Client: My target is a MarR family transcriptional regulator: MSTETGHAGIVHWRRSIWNGTRCQPVLATLRPGELHLRDRSLGSVLRVDPRTVTGRLTRLGTLLLAVDGRRWALVGRGASVSPSPSAEQHRVLEQAGPGTAAAGGLMDTLLNDGALALMRDWHTRLADAGARLR

My starting binder is this nanobody: ELQLVESGGGLVQAGGSLTVSCAASGDIDIILNMGWSRQAPGKERELVAEIFEDGGTKYADTVKGRFTISRDNAKNTLYLQMNSLKPEDTAMYYCAANYDTPRGNISTHWGQGTQVTVSG

Predicted structure:
Amino acid sequence: MSTETGHAGIVHWRRSIWNGTRCQPVLATLRPGELHLRDRSLGSVLRVDPRTVTGRLTRLGTLLLAVDGRRWALVGRGASVSPSPSAEQHRVLEQAGPGTAAAGGLMDTLLNDGALALMRDWHTRLADAGARLR
Amino acid sequence: ELQLVESGGGLVQAGGSLTVSCAASGDIDIILNMGWSRQAPGKERELVAEIFEDGGTKYADTVKGRFTISRDNAKNTLYLQMNSLKPEDTAMYYCAANYDTPRGNISTHWGQGTQVTVSG
């Protein structure tokens, strides 16, 4: 029986219009009152109350978020030139238990259709947590 | 296919003003954010201004306070209003759009550029 309610998964962050197709994998965790994104070394890159987040999901599966004057573009699949999720990120994801949207080898089954489904799930979960999403 | 066409460049005297435009057409629904870059002869292309879907903006320090980026969503047109122009603003100005792809990632499309020349 879990003593903590939450959801965790790997999503891919495209940081800037100028960065080509390159993305960075982030470990996303969502708990009541907290959305937390951590980089490949588990460094915190965003830690906010979901109720402060606005954004939308595009038809092709990009989750666009705005929070604290910063903008985030998250996708379910990185480009071929993007680094893979780290062993550290996978380890935390495995420890998060059965509520995760993506674990290890699921990326083989999350091609274009799976990436969209993953981001639709994140969109729903963030909206349920209080984000103002379209 | 997404198309970006810049216009409005020209010759202007130092201290003057000029607006350049970028008309977007084609698959515009996939555009996520847009921006302007510039390239002077013999120099690397540099970011000038960026506008996000939510209307937020970001500027290079060298143009902050003098340039204003804006977007007319009804006309699908991006603008760069340039005031207090200086000779060092002379460059080819390029429109760019960051957009979704069917592969589930994001790519960048560039326009052909419009020349701005500031004399004096």
């Amino acid at each position: 029986m879990s003593t903590e309610t939450g959801h965790a998964g790997i999503v891919h962050w495209r940081r800037s219009i100028w960065n080509g197709t390159r993305c960075q994998p982030v470990l996303a965790t969502l708990r009541p009152g907290e959305l937390h994104l951590r980089d490949r070394s588990l460094g915190s890159v965003l830690r906010v109350d979901p109720r402060t987040v606005t954004g939308r999901l595009t038809r092709l599966g990009t989750l666009l978020l705005a929070v604290d004057g910063r903008r985030w573009a998250l996708v379910g699949r990185g480009a071929s030139v993007s680094p893979s999720p780290s062993a550290e990120q996978h380890r935390v994801l495995e420890q998060a238990g059965p509520g995760t949207a993506a674990a290890g080898g699921l990326m083989d089954t999350l091609l274009n259709d799976g990436a969209l489904a993953l981001m639709r799930d994140w969109h729903t979960r963030l909206a349920d947590a209080g984000a103002r999403l379209r | 296919e997404l198309q970006l066409v810049e216009s409005g460049g020209g010759l202007v005297q130092a201290g003057g003003s000029l607006t350049v435009s970028c008309a977007a057409s084609g698959d515009i629904d996939i555009i996520l954010n847009m921006g302007w870059s510039r390239q002077a002869p013999g120099k690397e292309r540099e970011l000038v201004a960026e506008i996000f879907e939510d209307g937020g903006t970001k500027y290079a320090d060298t143009v902050k306070g003098r340039f204003t980026i804006s977007r007319d969503n009804a006309k699908n047109t991006l603008y760069l209003q340039m005031n207090s122009l200086k000779p060092e603003d002379t460059a080819m100005y390029y429109c760019a759009a960051n957009y979704d792809t069917p592969r589930g990632n994001i790519s960048t499309h560039w326009g052909q550029g419009t020349q701005v020349t500031v004399s004096g």

With each chain numbered sequentially, rather than by an antibody scheme, how does the nanobody sit?

Consultant: It has no reliable placement on the target. Every structure and binding outcome here comes from computer models of the pair, not from measurement. We compare each variant with the baseline, the best design so far.

Client: Take E53D in the binder's CDR2, with no known contacts for Glu53. Does the variant gain or lose affinity?

Consultant: Neither; predicted affinity is about unchanged, so the baseline stays. The shorter Asp53 forms a salt bridge with target Arg56, but that brings no evident advantage.

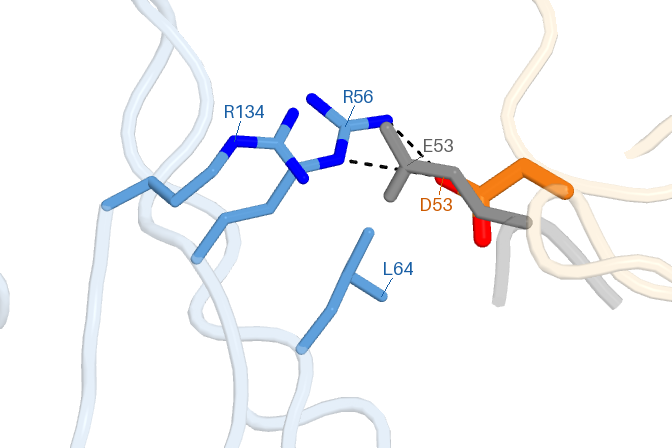
E53D near target Arg56 and Leu64, with the old side chain gray, the new one orange and target residues blue. Only one of the repeated predictions is pictured each time, with dashes for its possible hydrogen bonds; only those that persist from model to model count as bonds in the text.

Client: D54W+R103Q changes CDR2 and CDR3, neither with established contacts. If that were the only difference from the baseline, would binding remain the same?

Consultant: No, it is predicted to decrease. The binder still finds no settled position, so contacts cannot explain the loss or single out either mutation.

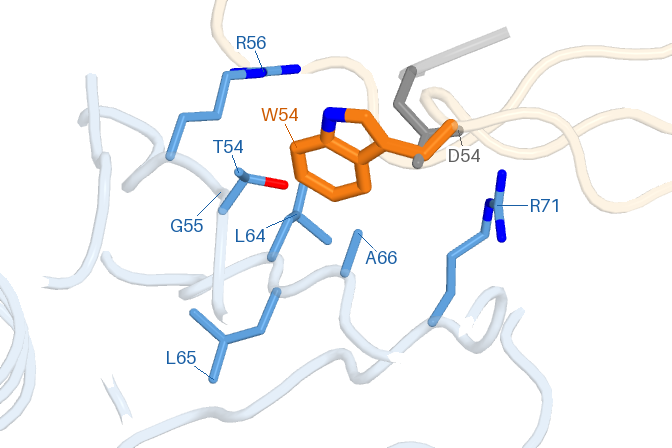
D54W near target Arg56, Leu64 and Arg71.

Client: Explain briefly how D54Q alone, at that same unplaced aspartate, changes binding.

Consultant: It erodes predicted binding, and placement stays uncertain. Both variants at this position remove a negative charge, which hints that the acid is useful.

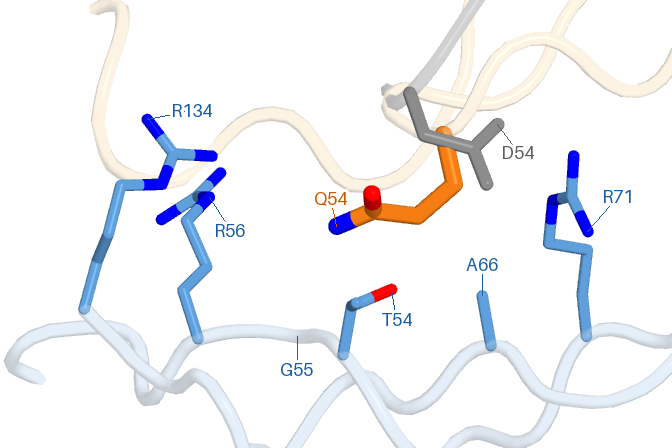
D54Q near target Arg56, Ala66 and Arg71.

Client: The binder's Asn98 in CDR3 also lacks a defined partner. How does N98D affect the thermodynamic favorability of binding?

Consultant: It goes up in the model, and this becomes the baseline. Asp98 forms a salt bridge with target Arg14 and rests against target Ile17. Adding a charge with little change in size probably gives the loop an anchor.

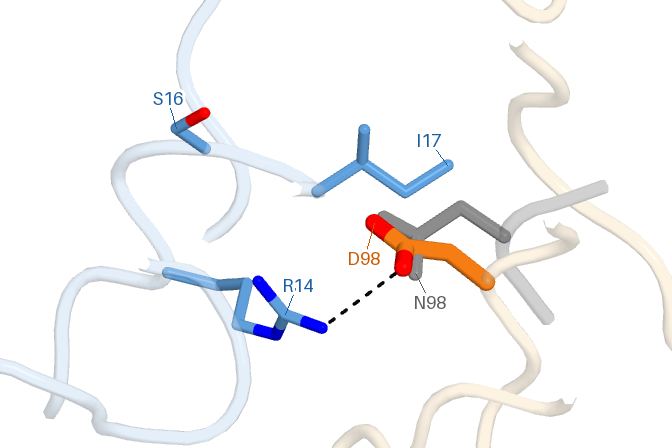
N98D near target Arg14, Ser16 and Ile17.

Client: Next door, the binder's Ala97 just grazes target Ile17. What's the binding outcome of A97V?

Consultant: No meaningful predicted shift, so alanine stays. Val97 also only grazes Ile17, while binder Ala96 loses its contact there. The added bulk seems to buy no useful packing.

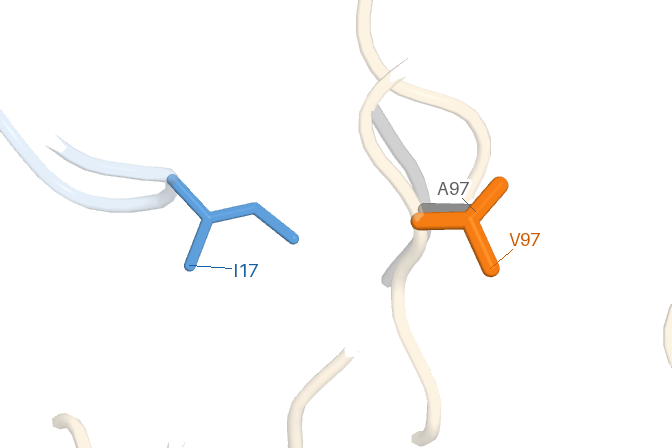
A97V beside target Ile17.

Client: In CDR3, Asp100 hydrogen-bonds to target Thr58 and Thr62 and lies against Leu60 and Thr62. Binder Gly104 shares a backbone-to-backbone hydrogen bond with target Arg77. Classify D100S+G104Y as affinity-enhancing, affinity-reducing or neutral.

Consultant: Strongly affinity-reducing, by prediction, with no dependable placement left. Serine may be a poorer partner for the threonines, or tyrosine may disturb a backbone shape that glycine allows. The pair doesn't separate these possibilities.

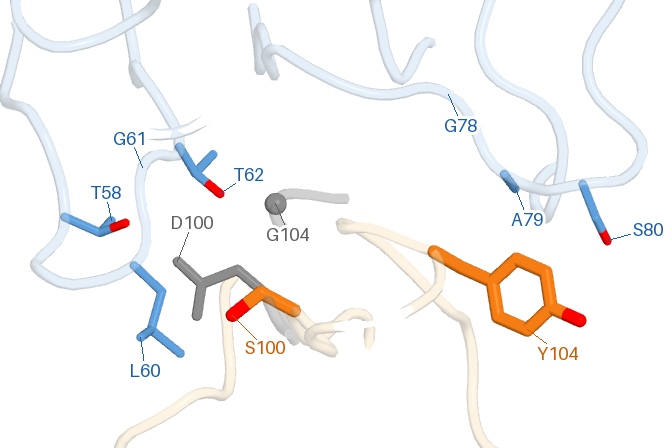
D100S+G104Y laid onto the earlier design's pose, near target Thr58, Thr62, Gly78 and Ala79.

Client: D100E keeps the acid that meets those target threonines. Does this variant gain or lose affinity?

Consultant: It loses predicted affinity, and its position on the target becomes uncertain. Charge alone seems insufficient; glutamate's extra methylene may fit poorly in the loop as it stands.

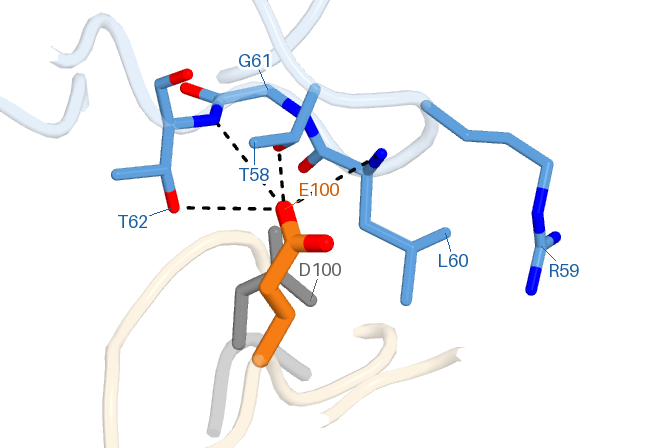
D100E near target Thr58, Leu60 and Thr62.

Client: Gly35 in CDR1 brushes target Ile17 and Trp18, and binder Gly104 bonds to target Arg77. With only G35L+G104A, would binding remain the same?

Consultant: No, it is expected to fall sharply. No clear binding arrangement survives. Either glycine could be providing room or backbone freedom that a side chain removes.

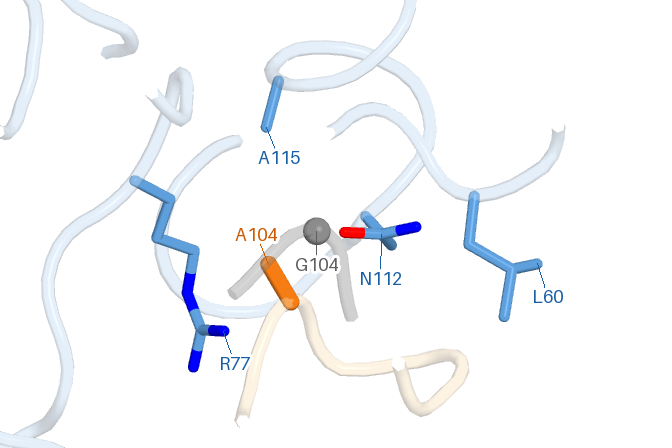
G104A near target Leu60, Arg77 and Asn112.

Client: Back at the binder's Asp100 and its threonine partners, explain how D100V changes binding.

Consultant: It severely erodes modeled binding, leaving no trustworthy placement. Valine's branched, nonpolar side chain cannot accept hydrogen bonds from the target's hydroxyls, a likely reason for the loss.

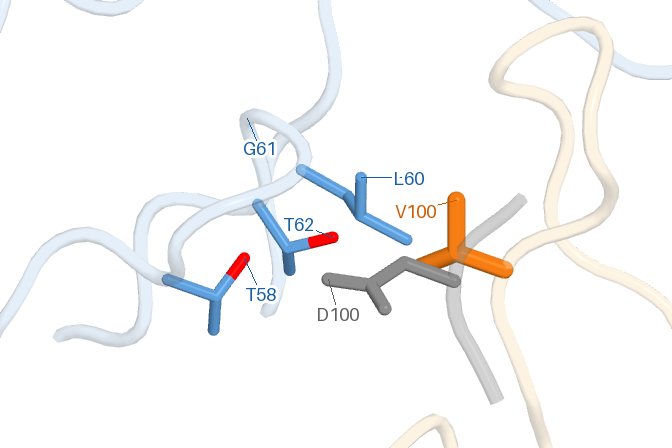
D100V laid onto the earlier design's pose, near target Thr58, Leu60 and Thr62.

Client: Asn105 in CDR3 only skims target Val75, Arg77, Gly78 and Ala79, while binder Asp100 holds the threonines. How does D100E+N105S affect the favorability of binding?

Consultant: It goes up in the prediction, and both mutations join the baseline. Glu100 keeps the threonine hydrogen bonds and lies against target Thr58 and Leu60. Ser105 nestles against target Arg77 and hydrogen-bonds to the backbone of Arg77 and Ala79. The binder's framework Leu47 also gains contact with target Ile17.

Since D100E alone is unfavorable, Ser105 makes the difference in that setting. Its short side chain may seat the loop in a way that accommodates glutamate.

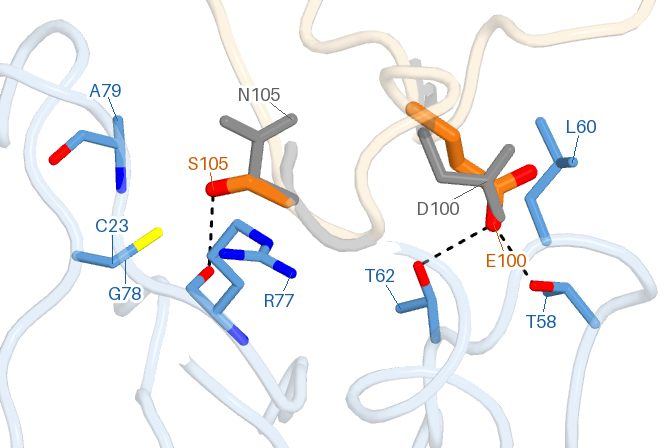
D100E+N105S near target Thr58, Thr62, Arg77 and Ala79.

Client: Phe52 in CDR2 leans on target Arg71, and binder Glu100 now meets the threonines. What's the binding outcome of F52Y+E100D?

Consultant: A large predicted reduction. Tyr52 still touches Arg71, but Asp100 bonds only to target Thr58, missing Thr62. Binder Arg103 and Ser105 lose their hydrogen bonds to target Arg77, and binder Leu47 leaves target Ile17, although binder Ile106 gains a backbone hydrogen bond to target Arg14. CDR3 appears to shift, but either mutation could be responsible.

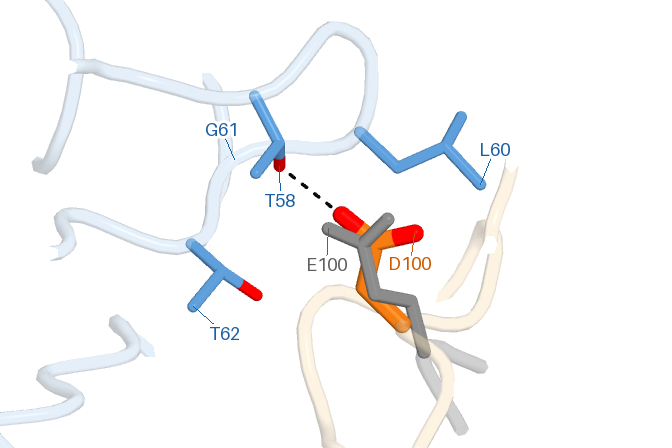
E100D near target Thr58, Leu60 and Thr62.

Client: Thr108 in CDR3 hydrogen-bonds to target Arg14 and the backbone of Gly20. Is T108N affinity-enhancing, affinity-reducing or neutral?

Consultant: Roughly neutral in the model, so the baseline holds. Asn108 rests against target Gly20 without either hydrogen bond, suggesting that those bonds add little overall.

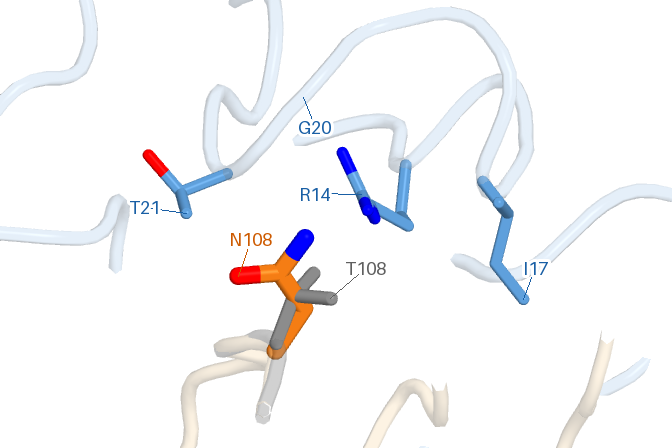
T108N near target Arg14, Gly20 and Thr21.

Client: Glu50 in CDR2 presses against target Ser16 and Ile17 and hydrogen-bonds to the latter's backbone. Does E50A gain or lose affinity?

Consultant: It loses a great deal of predicted affinity, and the binder no longer settles convincingly. Alanine's methyl group cannot make that bond and probably leaves a gap.

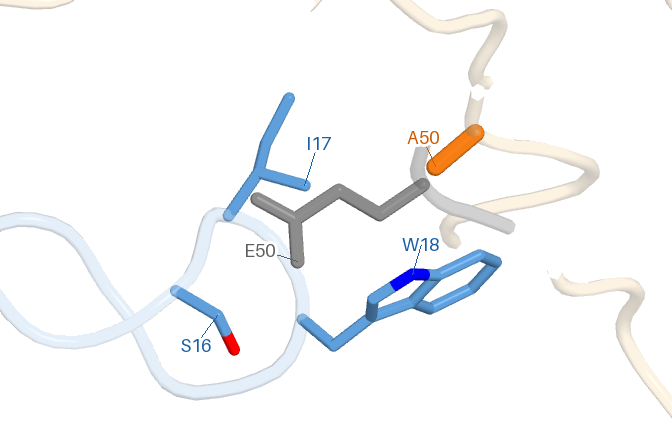
E50A near target Ser16, Ile17 and Trp18.

Client: Binder Phe52 touches target Arg71, and binder Ser105 bonds to the target backbone at Arg77 and Ala79. With only F52V+S105M, would binding remain the same?

Consultant: No, the computed binding drops steeply, with no reliable placement. Valine gives up a broad aromatic surface, while methionine replaces a small hydroxyl-bearing side chain with a long nonpolar one. Either could account for it.

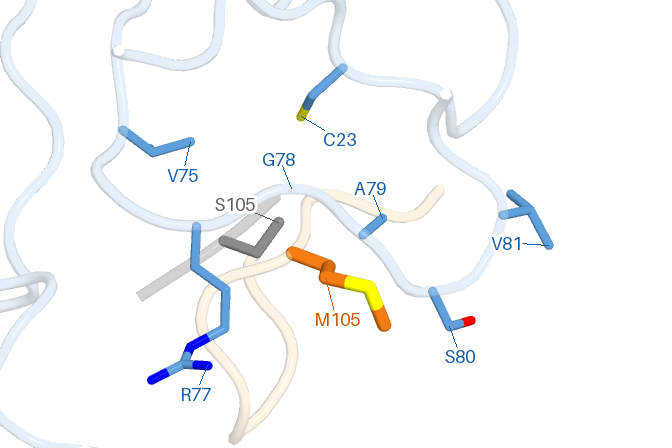
S105M laid onto the earlier design's pose, near target Val75, Arg77 and Ala79.

Client: In the baseline, Glu53 forms a salt bridge with target Arg56, and binder Thr108 still bonds to target Arg14 and Gly20. Explain how E53W+T108N changes binding.

Consultant: It boosts predicted binding, and both mutations are kept. Trp53 trades the salt bridge for packing against target Leu64, Arg71, Trp72 and Ala73, while binder Asn108 again touches target Gly20. Leu32 in CDR1 now meets target Leu64, though binder Leu47 loses target Ile17.

Because T108N alone is about neutral, tryptophan probably drives the gain, by covering a largely nonpolar patch that suits its rings better than an acid.

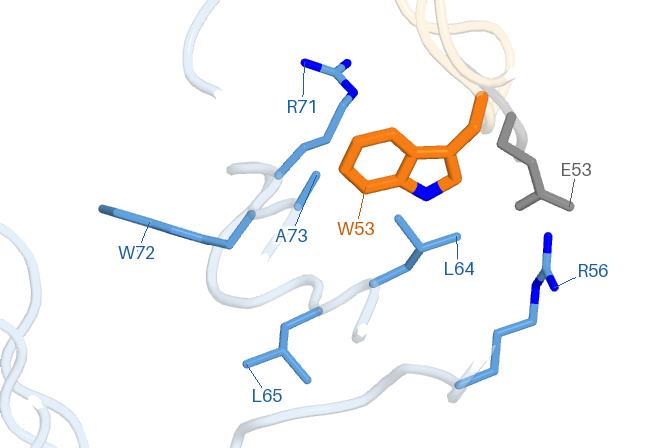
E53W near target Arg56, Leu64, Arg71, Trp72 and Ala73.

Client: Which design is best overall?

Consultant: The one carrying E53W+N98D+D100E+N105S+T108N: ELQLVESGGGLVQAGGSLTVSCAASGDIDIILNMGWSRQAPGKERELVAEIFWDGGTKYADTVKGRFTISRDNAKNTLYLQMNSLKPEDTAMYYCAADYETPRGSISNHWGQGTQVTVSG

It is predicted to bind far better than the start, with moderate confidence in the modeled interface.

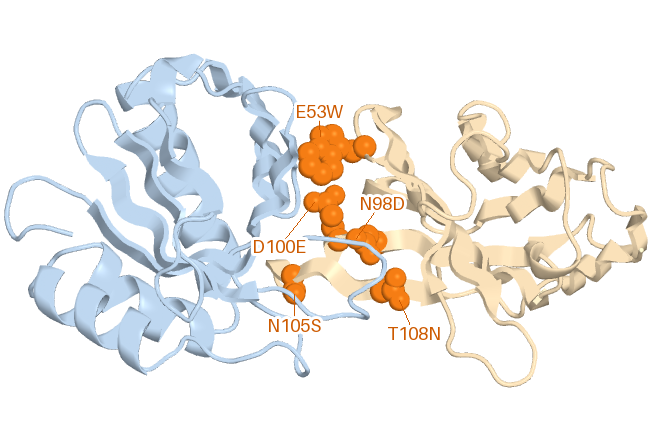
The whole final complex, with the target pale blue, the binder pale orange and side chains that differ from the start as orange spheres.

Client: What does this target want from a binder?

Consultant: The predictions favor a closely fitted, polar CDR3. That means Asp98 for target Arg14, an acid at binder position 100 for target Thr58 and Thr62, and a small hydroxyl at binder position 105 for the target backbone at Arg77 and Ala79. Glu100 is favored only alongside Ser105.

In CDR2, they favor Glu50 against the backbone of target Ile17, a large aromatic at binder position 53 over target Leu64 and its neighbors, and Asp54, which forms a salt bridge with target Arg71 in the final model.

They argue against trimming the binder's Glu50 to alanine or removing the charge at its positions 54 and 100. Its Gly35, Phe52 and Gly104 look worth keeping, though that evidence comes only from paired mutations. Valine at binder position 97 and asparagine at 108 are tolerated, with no predicted benefit on their own.